Edits to a minibinder against a mycobacterial DUF91 protein

The target is a DUF91 domain-containing protein from Mycobacteriaceae, possibly just one domain of it: MPKLVSKEERLERLVAKARKRVEDKPEATRSLSQSPDSKLGTLVREAGYERSSAKLLQTLEQRLMDCGIATYPELTDPSNTSATRIHFFDRRAPVPGYQLPRHLFDEEKQLSRFLFMNKDVLPYCKKNNLQIRGPEVRIAGDCRIDLLAVDKKSDELVGFELKAGNADQGVVVQAAKYMKALLAQAKSEGRPGARLLIVTGQPDERLAELVQDVAHKYGVTTSWLLYSVRIDLTEIN

The starting binder is a helical protein of 74 residues: SNNGLSAEEIADLGEIIINFLERKKLVSDEKLDAIRAEFDALQERRKAAKTDEEYRAVNQELVDLLKYILELAQ

Co-folded model of the target and the binder:
Amino acid sequence: MPKLVSKEERLERLVAKARKRVEDKPEATRSLSQSPDSKLGTLVREAGYERSSAKLLQTLEQRLMDCGIATYPELTDPSNTSATRIHFFDRRAPVPGYQLPRHLFDEEKQLSRFLFMNKDVLPYCKKNNLQIRGPEVRIAGDCRIDLLAVDKKSDELVGFELKAGNADQGVVVQAAKYMKALLAQAKSEGRPGARLLIVTGQPDERLAELVQDVAHKYGVTTSWLLYSVRIDLTEIN
Amino acid sequence: SNNGLSAEEIADLGEIIINFLERKKLVSDEKLDAIRAEFDALQERRKAAKTDEEYRAVNQELVDLLKYILELAQ
């Protein structure tokens, strides 16, 4: 009788493949942008299914975890679609900027308010000499920037573009508009230049590279930052 | 929409994105050639436009092409 590849064998092969991809890139667990990933729909098809089910995703997630592999997002996350990119990590390793989060801000305004209200204690701003002047600041070209800051050391103007979750491809055009506006504003203030910081809840390595190409054209320095939220419980006697 | 960028700035972005598609090998050579041909034709039409209506029409086509190639880059 001919041998058939069972769905159990397909699941075993998929888990082994994921483990090998993670093992082949031990430093990838330090950066989401370098972690191995697959679209959820691709994983479902590789498991031998036409459509996902909660049972399939639960089974696959458990098998991966038994093998020491965590995913981001979780396979069972109800907001996933077939196009969602699933990142694979060694479950024991930390992911810089990703604390396997349980919660993200629902709206940009919540993120903006949080950053502004905490501007004096943000480690990034302290480390990079940034003094945040205000939220929702009108600058040159009728642009409104989410947060505006000054680099106290270089005297450069620094704009923040915030996304509570993923950026979409529209961020490229938006970044170009703000780089132009920030340069014009910096010139009107007698500053030597401008920078643009893009802050997102989820990474996008391709868009970050493309924004760098745009930044080079405009002569503006840019960085793509990932925010994360940690909650610590401290006992007070 | 043009999001406050001039037609020249939109064209500059188009060139950057097309070069990115080529550099990262995100599309076939045949598709890249078709995109470059369309982009170049739109730029020639923009330079040849004589009325505000002609100018607006070609700039809208440039914006539409920009959106398309951005989707390919993601």

The site lies on two helical stretches of the target, Q169 to K180 and R206 to K217. Nonpolar V172, V173, A176, L210 and V214 are bordered by charged K177, K180, R206, E209, D213 and K217. The binder lays its first helix across this surface, with further contacts from its loops and the end of its third helix.

All the structures and binding effects described here are computed, with no measurement behind them. Each mutant is compared with the parent sequence, meaning the best design up to that point. Edits are always in the binder.

1. What happens when I16Y puts an aromatic ring in the binder's first helix? Prediction: the edit is severely damaging. In the parent sequence, I16 nestles against target D213, V214 and K217. With tyrosine, the binder cannot be placed reliably, so there are no new contacts to read. A plausible inference is that the space suits a compact nonpolar side chain and cannot take a long, rigid ring.

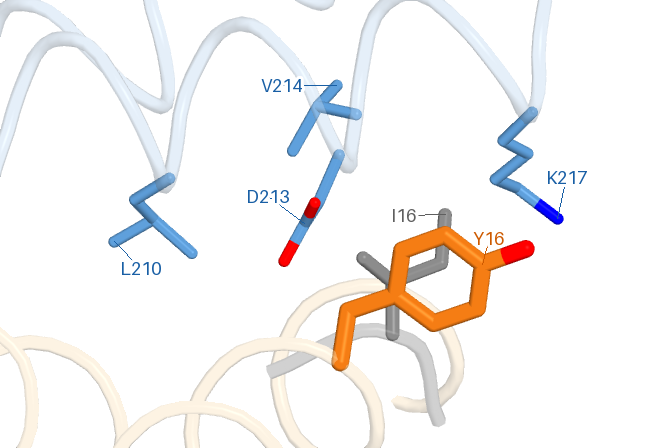
I16Y beside target L210, D213, V214 and K217, with the old side chain in gray, the new one in orange and target residues in blue. Here and below, any dashes link polar atoms that lie close in one sampled model; the text goes by what most predictions agree on, which may be fewer bonds.

2. How does F20L fare, one turn along the same helix? Prediction: it scores below the parent sequence. F20 lies against target R206, E209 and L210, whereas leucine keeps E209 and L210 but no longer reaches R206. A new backbone hydrogen bond between binder G4 and target K180 does not make up the difference. The broad face of a ring probably covers this patch better than a smaller, branched side chain.

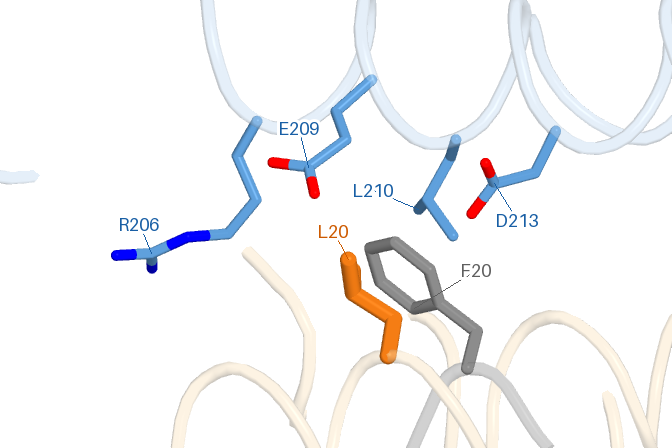
F20L with target R206, E209, L210 and D213.

3. What follows when R23I swaps a positive charge for a nonpolar side chain? Prediction: the edit is strongly deleterious. R23 forms a salt bridge with target D213, and the isoleucine mutant has no dependable bound position. Isoleucine has neither the charge nor the reach to pair with an aspartate, which suggests that this bridge helps hold the helix in place.

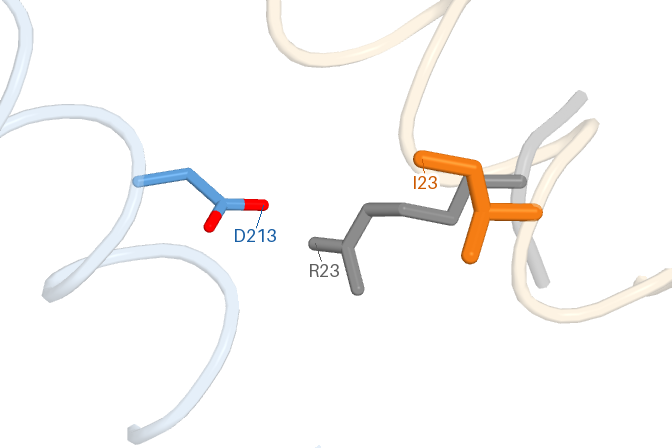
R23I with target D213.

4. What does V63E do in the third helix? Prediction: it is advantageous, and the mutant becomes the parent sequence. Neither valine nor glutamate makes a lasting contact with the target here, so the interface does not explain the gain. Glutamate generally favors a helix more than valine does, and an effect on the binder's own fold is possible, but that is conjecture.

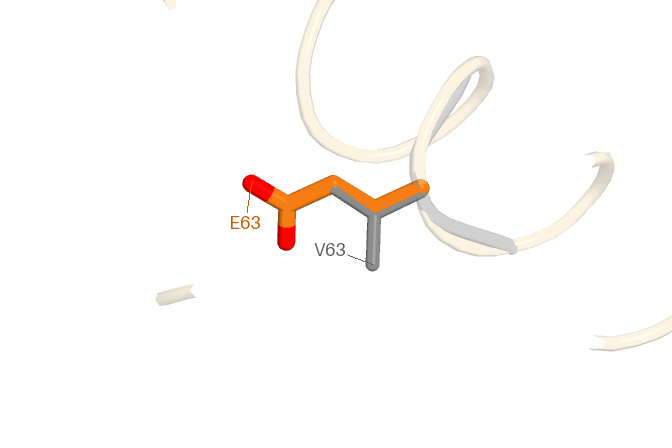
V63E, with the old binder laid onto the new pose and no target residue close enough to draw.

5. Near the start of the first helix, how does E9N compare? Prediction: it scores far below the parent sequence. E9 both lies along target K180 and forms a salt bridge with it. The shorter, neutral asparagine offers only a hydrogen bond to that lysine. The binder also shifts, and its L5 loses contact with target A176. Charge and side-chain packing disappear together, so this mutant alone cannot tell us which matters more.

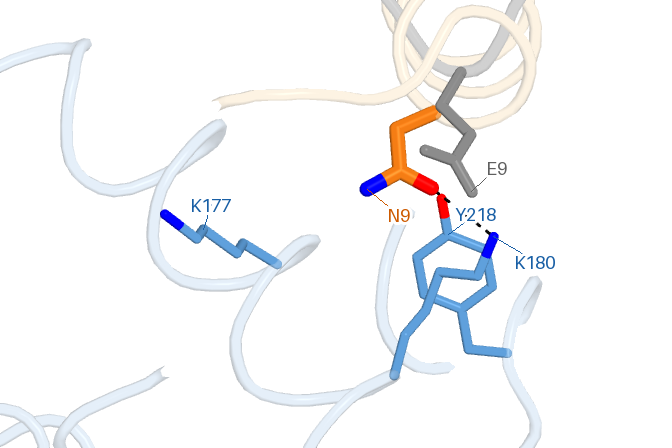
E9N with target K177, K180 and Y218.

6. What is the effect of E71F, near the end of the third helix? Prediction: the edit is deleterious. E71 only grazes target Q169, and phenylalanine does no more, so the contacts offer no explanation. One possibility is that the edit gives up a well-solvated charge for a ring that finds nowhere to bury itself.

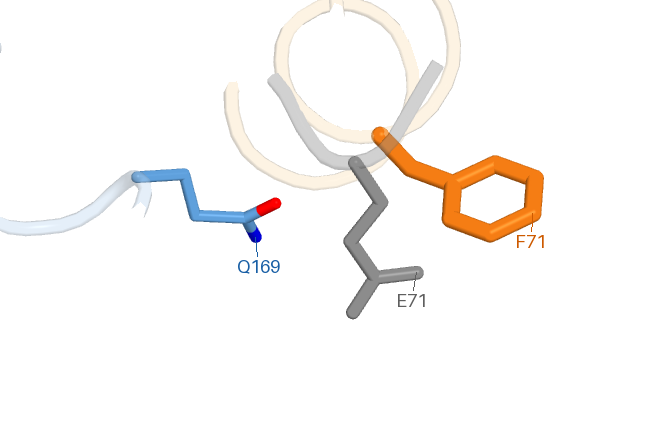
E71F with target Q169.

7. And L70M, at the neighboring position? Prediction: this mutant scores below the parent sequence. Methionine rests against target Q169 and V172 just as leucine does, while at the far end of the interface binder L5 loses target A176. The local contacts do not separate the two residues, though branched leucine may seat the helix more firmly than flexible methionine.

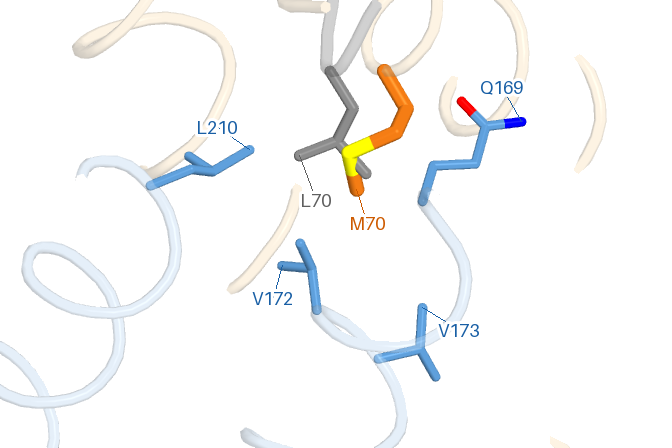
L70M with target Q169, V172, V173 and L210.

8. What comes of L26D, in the loop after the first helix? Prediction: it is neutral, and the parent sequence stays. L26 leans on target R206, whereas aspartate forms a salt bridge with it, and binder A73 gains a backbone hydrogen bond to the same residue. Arginine has a hydrocarbon stem and a charged tip, so it can partner either kind of side chain. Here the two arrangements appear to be worth about the same.

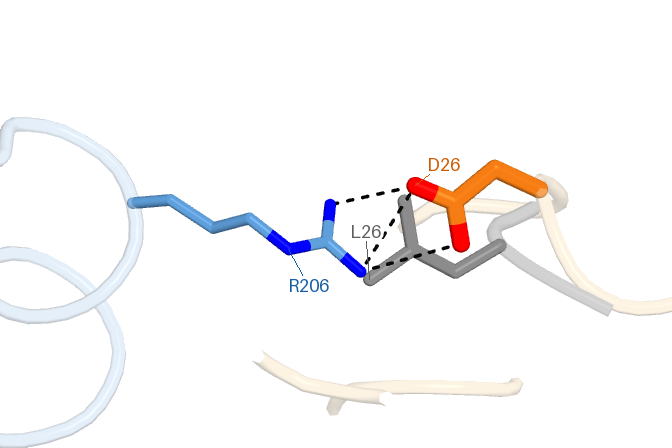
L26D with target R206.

9. Returning to position 9, what does E9I do? Prediction: it is beneficial, and the edit is carried forward. Isoleucine gives up the salt bridge to target K180 but lies against both K177 and K180, presumably along their hydrocarbon stems. The binder settles differently: its E8 takes over the bridge to K180, its D12 hydrogen bonds to target Y218, and its L5 moves from target A176 to V173. Binder L13 and I17 lose their packing with target V214 and L210, respectively. Taken with E9N, this suggests that position 9 needs packing against lysine more than a charge of its own, at least when a neighbor can supply one.

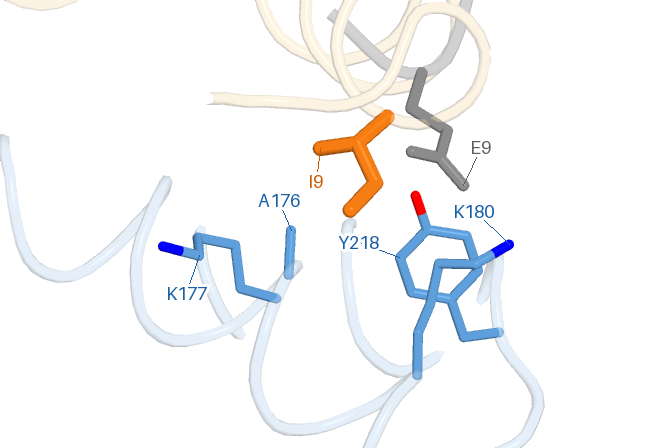
E9I with target A176, K177, K180 and Y218.

10. How does L13I, an exchange of one isomer for another, turn out? Prediction: the edit is damaging. L13 touches target V173 and A176, and isoleucine keeps only A176. The two side chains have the same volume, but leucine branches farther from the backbone, and that shape seems to be what reaches V173.

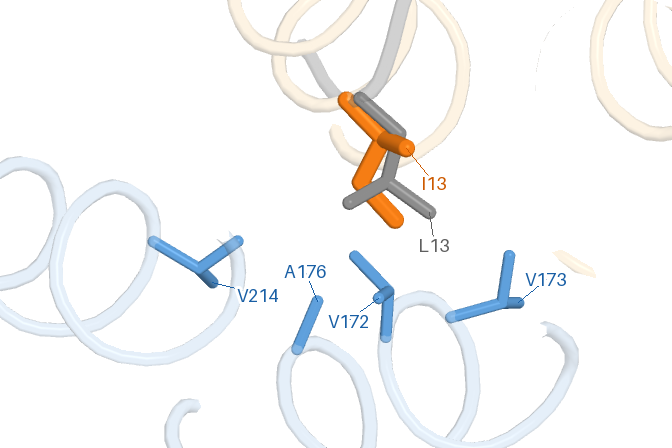
L13I with target V172, V173, A176 and V214.

11. What changes when F20Y adds a hydroxyl to the ring? Prediction: the edit is tolerated, with no clear gain, and is not kept. Tyrosine preserves the packing against target E209 and L210 and adds a hydrogen bond to E209. Meanwhile, binder R23 loses a salt bridge it has by now formed with E209, and binder L26 leaves target R206. The gain and losses may cancel. Both aromatic residues outperform their leucine counterpart in these comparisons, which points to the ring as the useful feature.

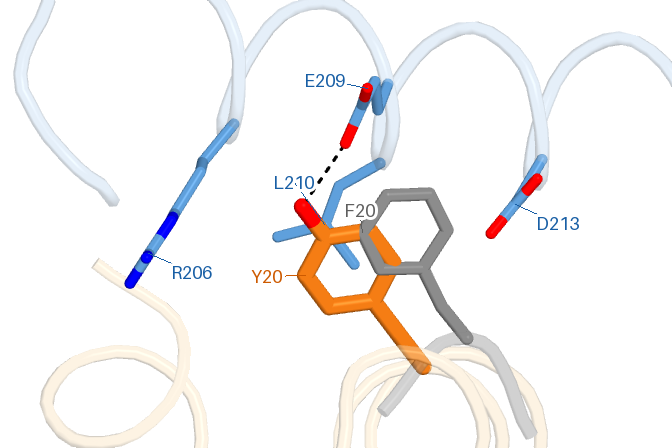
F20Y with target R206, E209, L210 and D213.

12. What does Q74H do at the binder's last residue? Prediction: it scores above the parent sequence and replaces it. Q74 is tied to the target by a backbone hydrogen bond to R206. Histidine retains that, adds a backbone hydrogen bond to target R85, fits against Q169, D204 and L207, and hydrogen bonds to D204. Its ring combines a flat surface with polar nitrogens, which likely suits this partly nonpolar, partly charged corner.

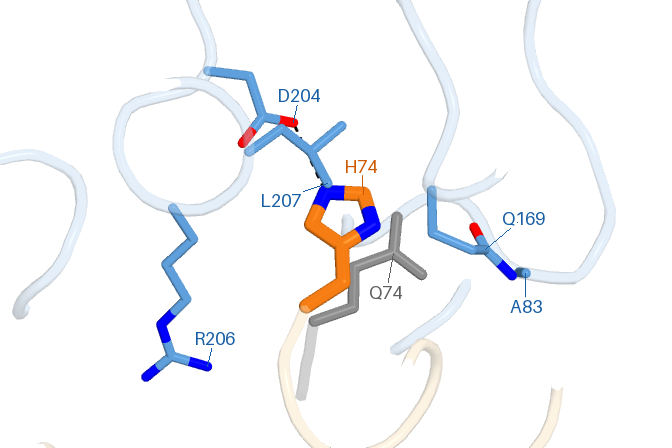
Q74H with target A83, Q169, D204, R206 and L207.

13. What about N59E, earlier in the third helix? Prediction: it is neutral, and the parent sequence is retained. Neither residue engages the target consistently. Glutamate away from the interface helps at position 63 but not here, so that earlier gain is no general argument for adding negative charge.

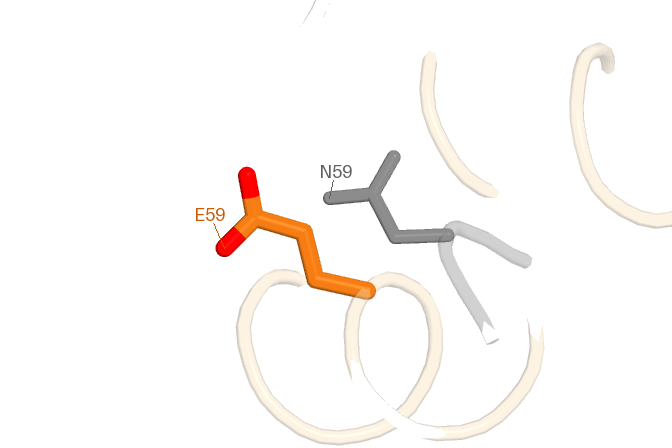
N59E, with no target residue close enough to draw.

14. How does N2G affect the loop that opens the binder? Prediction: the mutant scores about level with the parent sequence and is not adopted. Asparagine and glycine each just brush target K177. Since removing the side chain changes so little, it probably contributes little to the modelled interface.

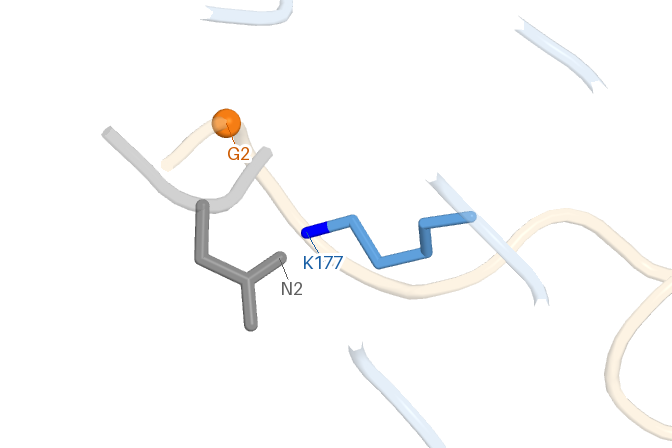
N2G with target K177.

15. What results from I17F, in the middle of the first helix? Prediction: the edit is tolerated but brings no advance, so I17 stays. In the current parent sequence, I17 makes only glancing contact with target L210. Phenylalanine reaches both L210 and V172, but binder L70 loses its own contact with V172. The ring seems to take over a surface that the binder already covers.

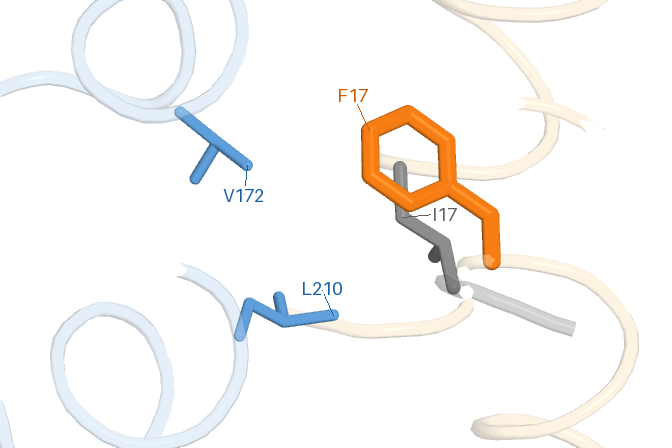
I17F with target V172 and L210.

16. How does L13I behave now that the parent sequence carries H74? Prediction: it is deleterious again. Isoleucine keeps target A176 and this time picks up V214, yet once more loses the V173 contact that leucine makes. That shared loss strengthens the inference that reaching V173 matters, and that V214 is no substitute.

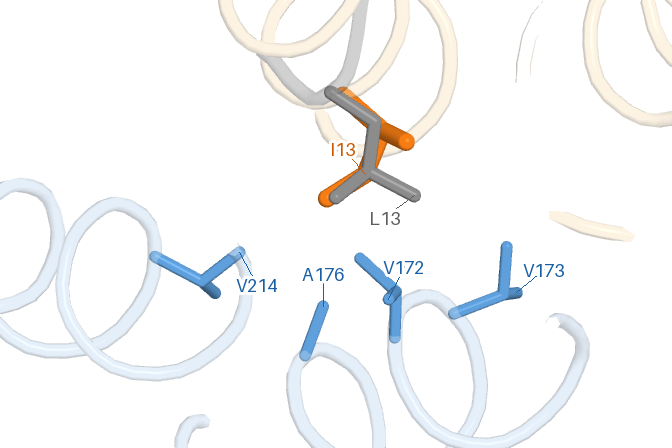
L13I in the H74 background, with target V172, V173, A176 and V214.

17. What happens when A73L enlarges the penultimate residue? Prediction: the mutant scores far below the parent sequence. A73 only skims target R206 and L210. Leucine presses against L210 and makes a backbone hydrogen bond to R206, and binder L13 gains target V214. However, binder H74 loses its hydrogen bond to target D204 and its packing with D204 and L207. The added bulk probably dislodges the histidine, costing more than the new contacts repay.

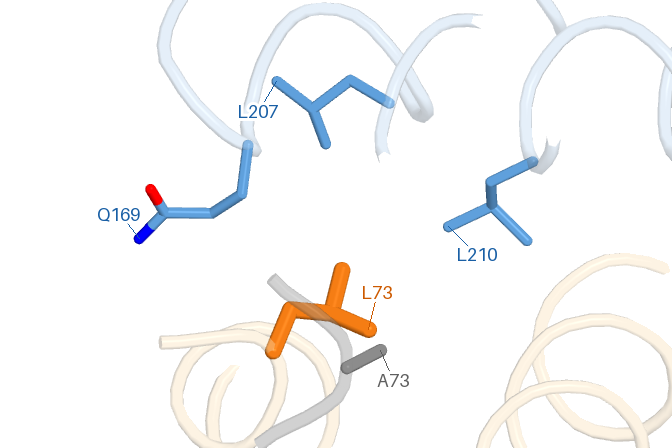
A73L with target Q169, L207 and L210.

18. What does I16W do at the position facing target D213, V214 and K217? Prediction: it is severely damaging. Isoleucine fits against these residues, but with tryptophan the complex has no trustworthy arrangement. Tyrosine gives the same result in an earlier parent sequence, which supports the inference that this spot lacks room for a large ring.

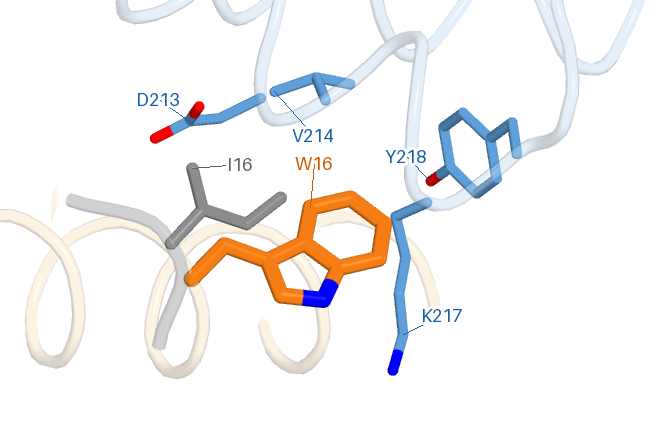
I16W with target D213, V214, K217 and Y218.

The best design overall is E9I/V63E/Q74H, which scores far above the starting binder and has a confidently modelled interface. Its sequence is: SNNGLSAEIIADLGEIIINFLERKKLVSDEKLDAIRAEFDALQERRKAAKTDEEYRAVNQELEDLLKYILELAH

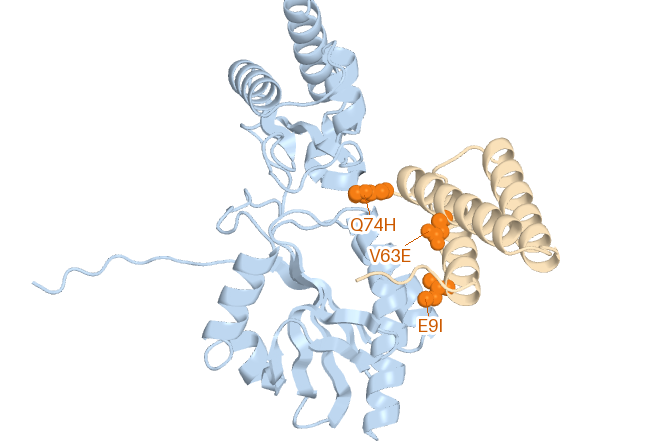
The whole final complex, with the target in pale blue, the binder in pale orange and the side chains that differ from the start as orange spheres.

What, then, does this target want from a binder? The predictions favor a first helix with closely fitted nonpolar side chains: isoleucine at 9 against target K177 and K180, leucine at 13 against V173 and A176, isoleucine at 16 against D213, V214 and K217, and phenylalanine or tyrosine at 20 over E209 and L210.

Around that strip they favor complementary charges, notably arginine at 23, which pairs with target D213 and E209. In the final model, binder E8 also pairs with target K180, binder D12 with target K217 and Y218, and binder K24 with target E209, though no edit tests these positions directly.

At the binder's far end, the predictions favor leucine at 70 against target Q169 and V172, a small residue at 73, and histidine at 74 among target Q169, D204 and L207. Glutamate is favored over valine at 63 and over phenylalanine at 71, for reasons the contacts leave open. Positions 2, 17, 26 and 59 accept the alternatives tried.

The largest predicted penalties come from big rings at 16, asparagine at 9, isoleucine at 23 and leucine at 73. Even conservative swaps are disfavored at 13, 20 and 70 when they alter the side chain's shape, as L13I, F20L and L70M do. A new contact is worth having only if it does not displace a more useful one nearby.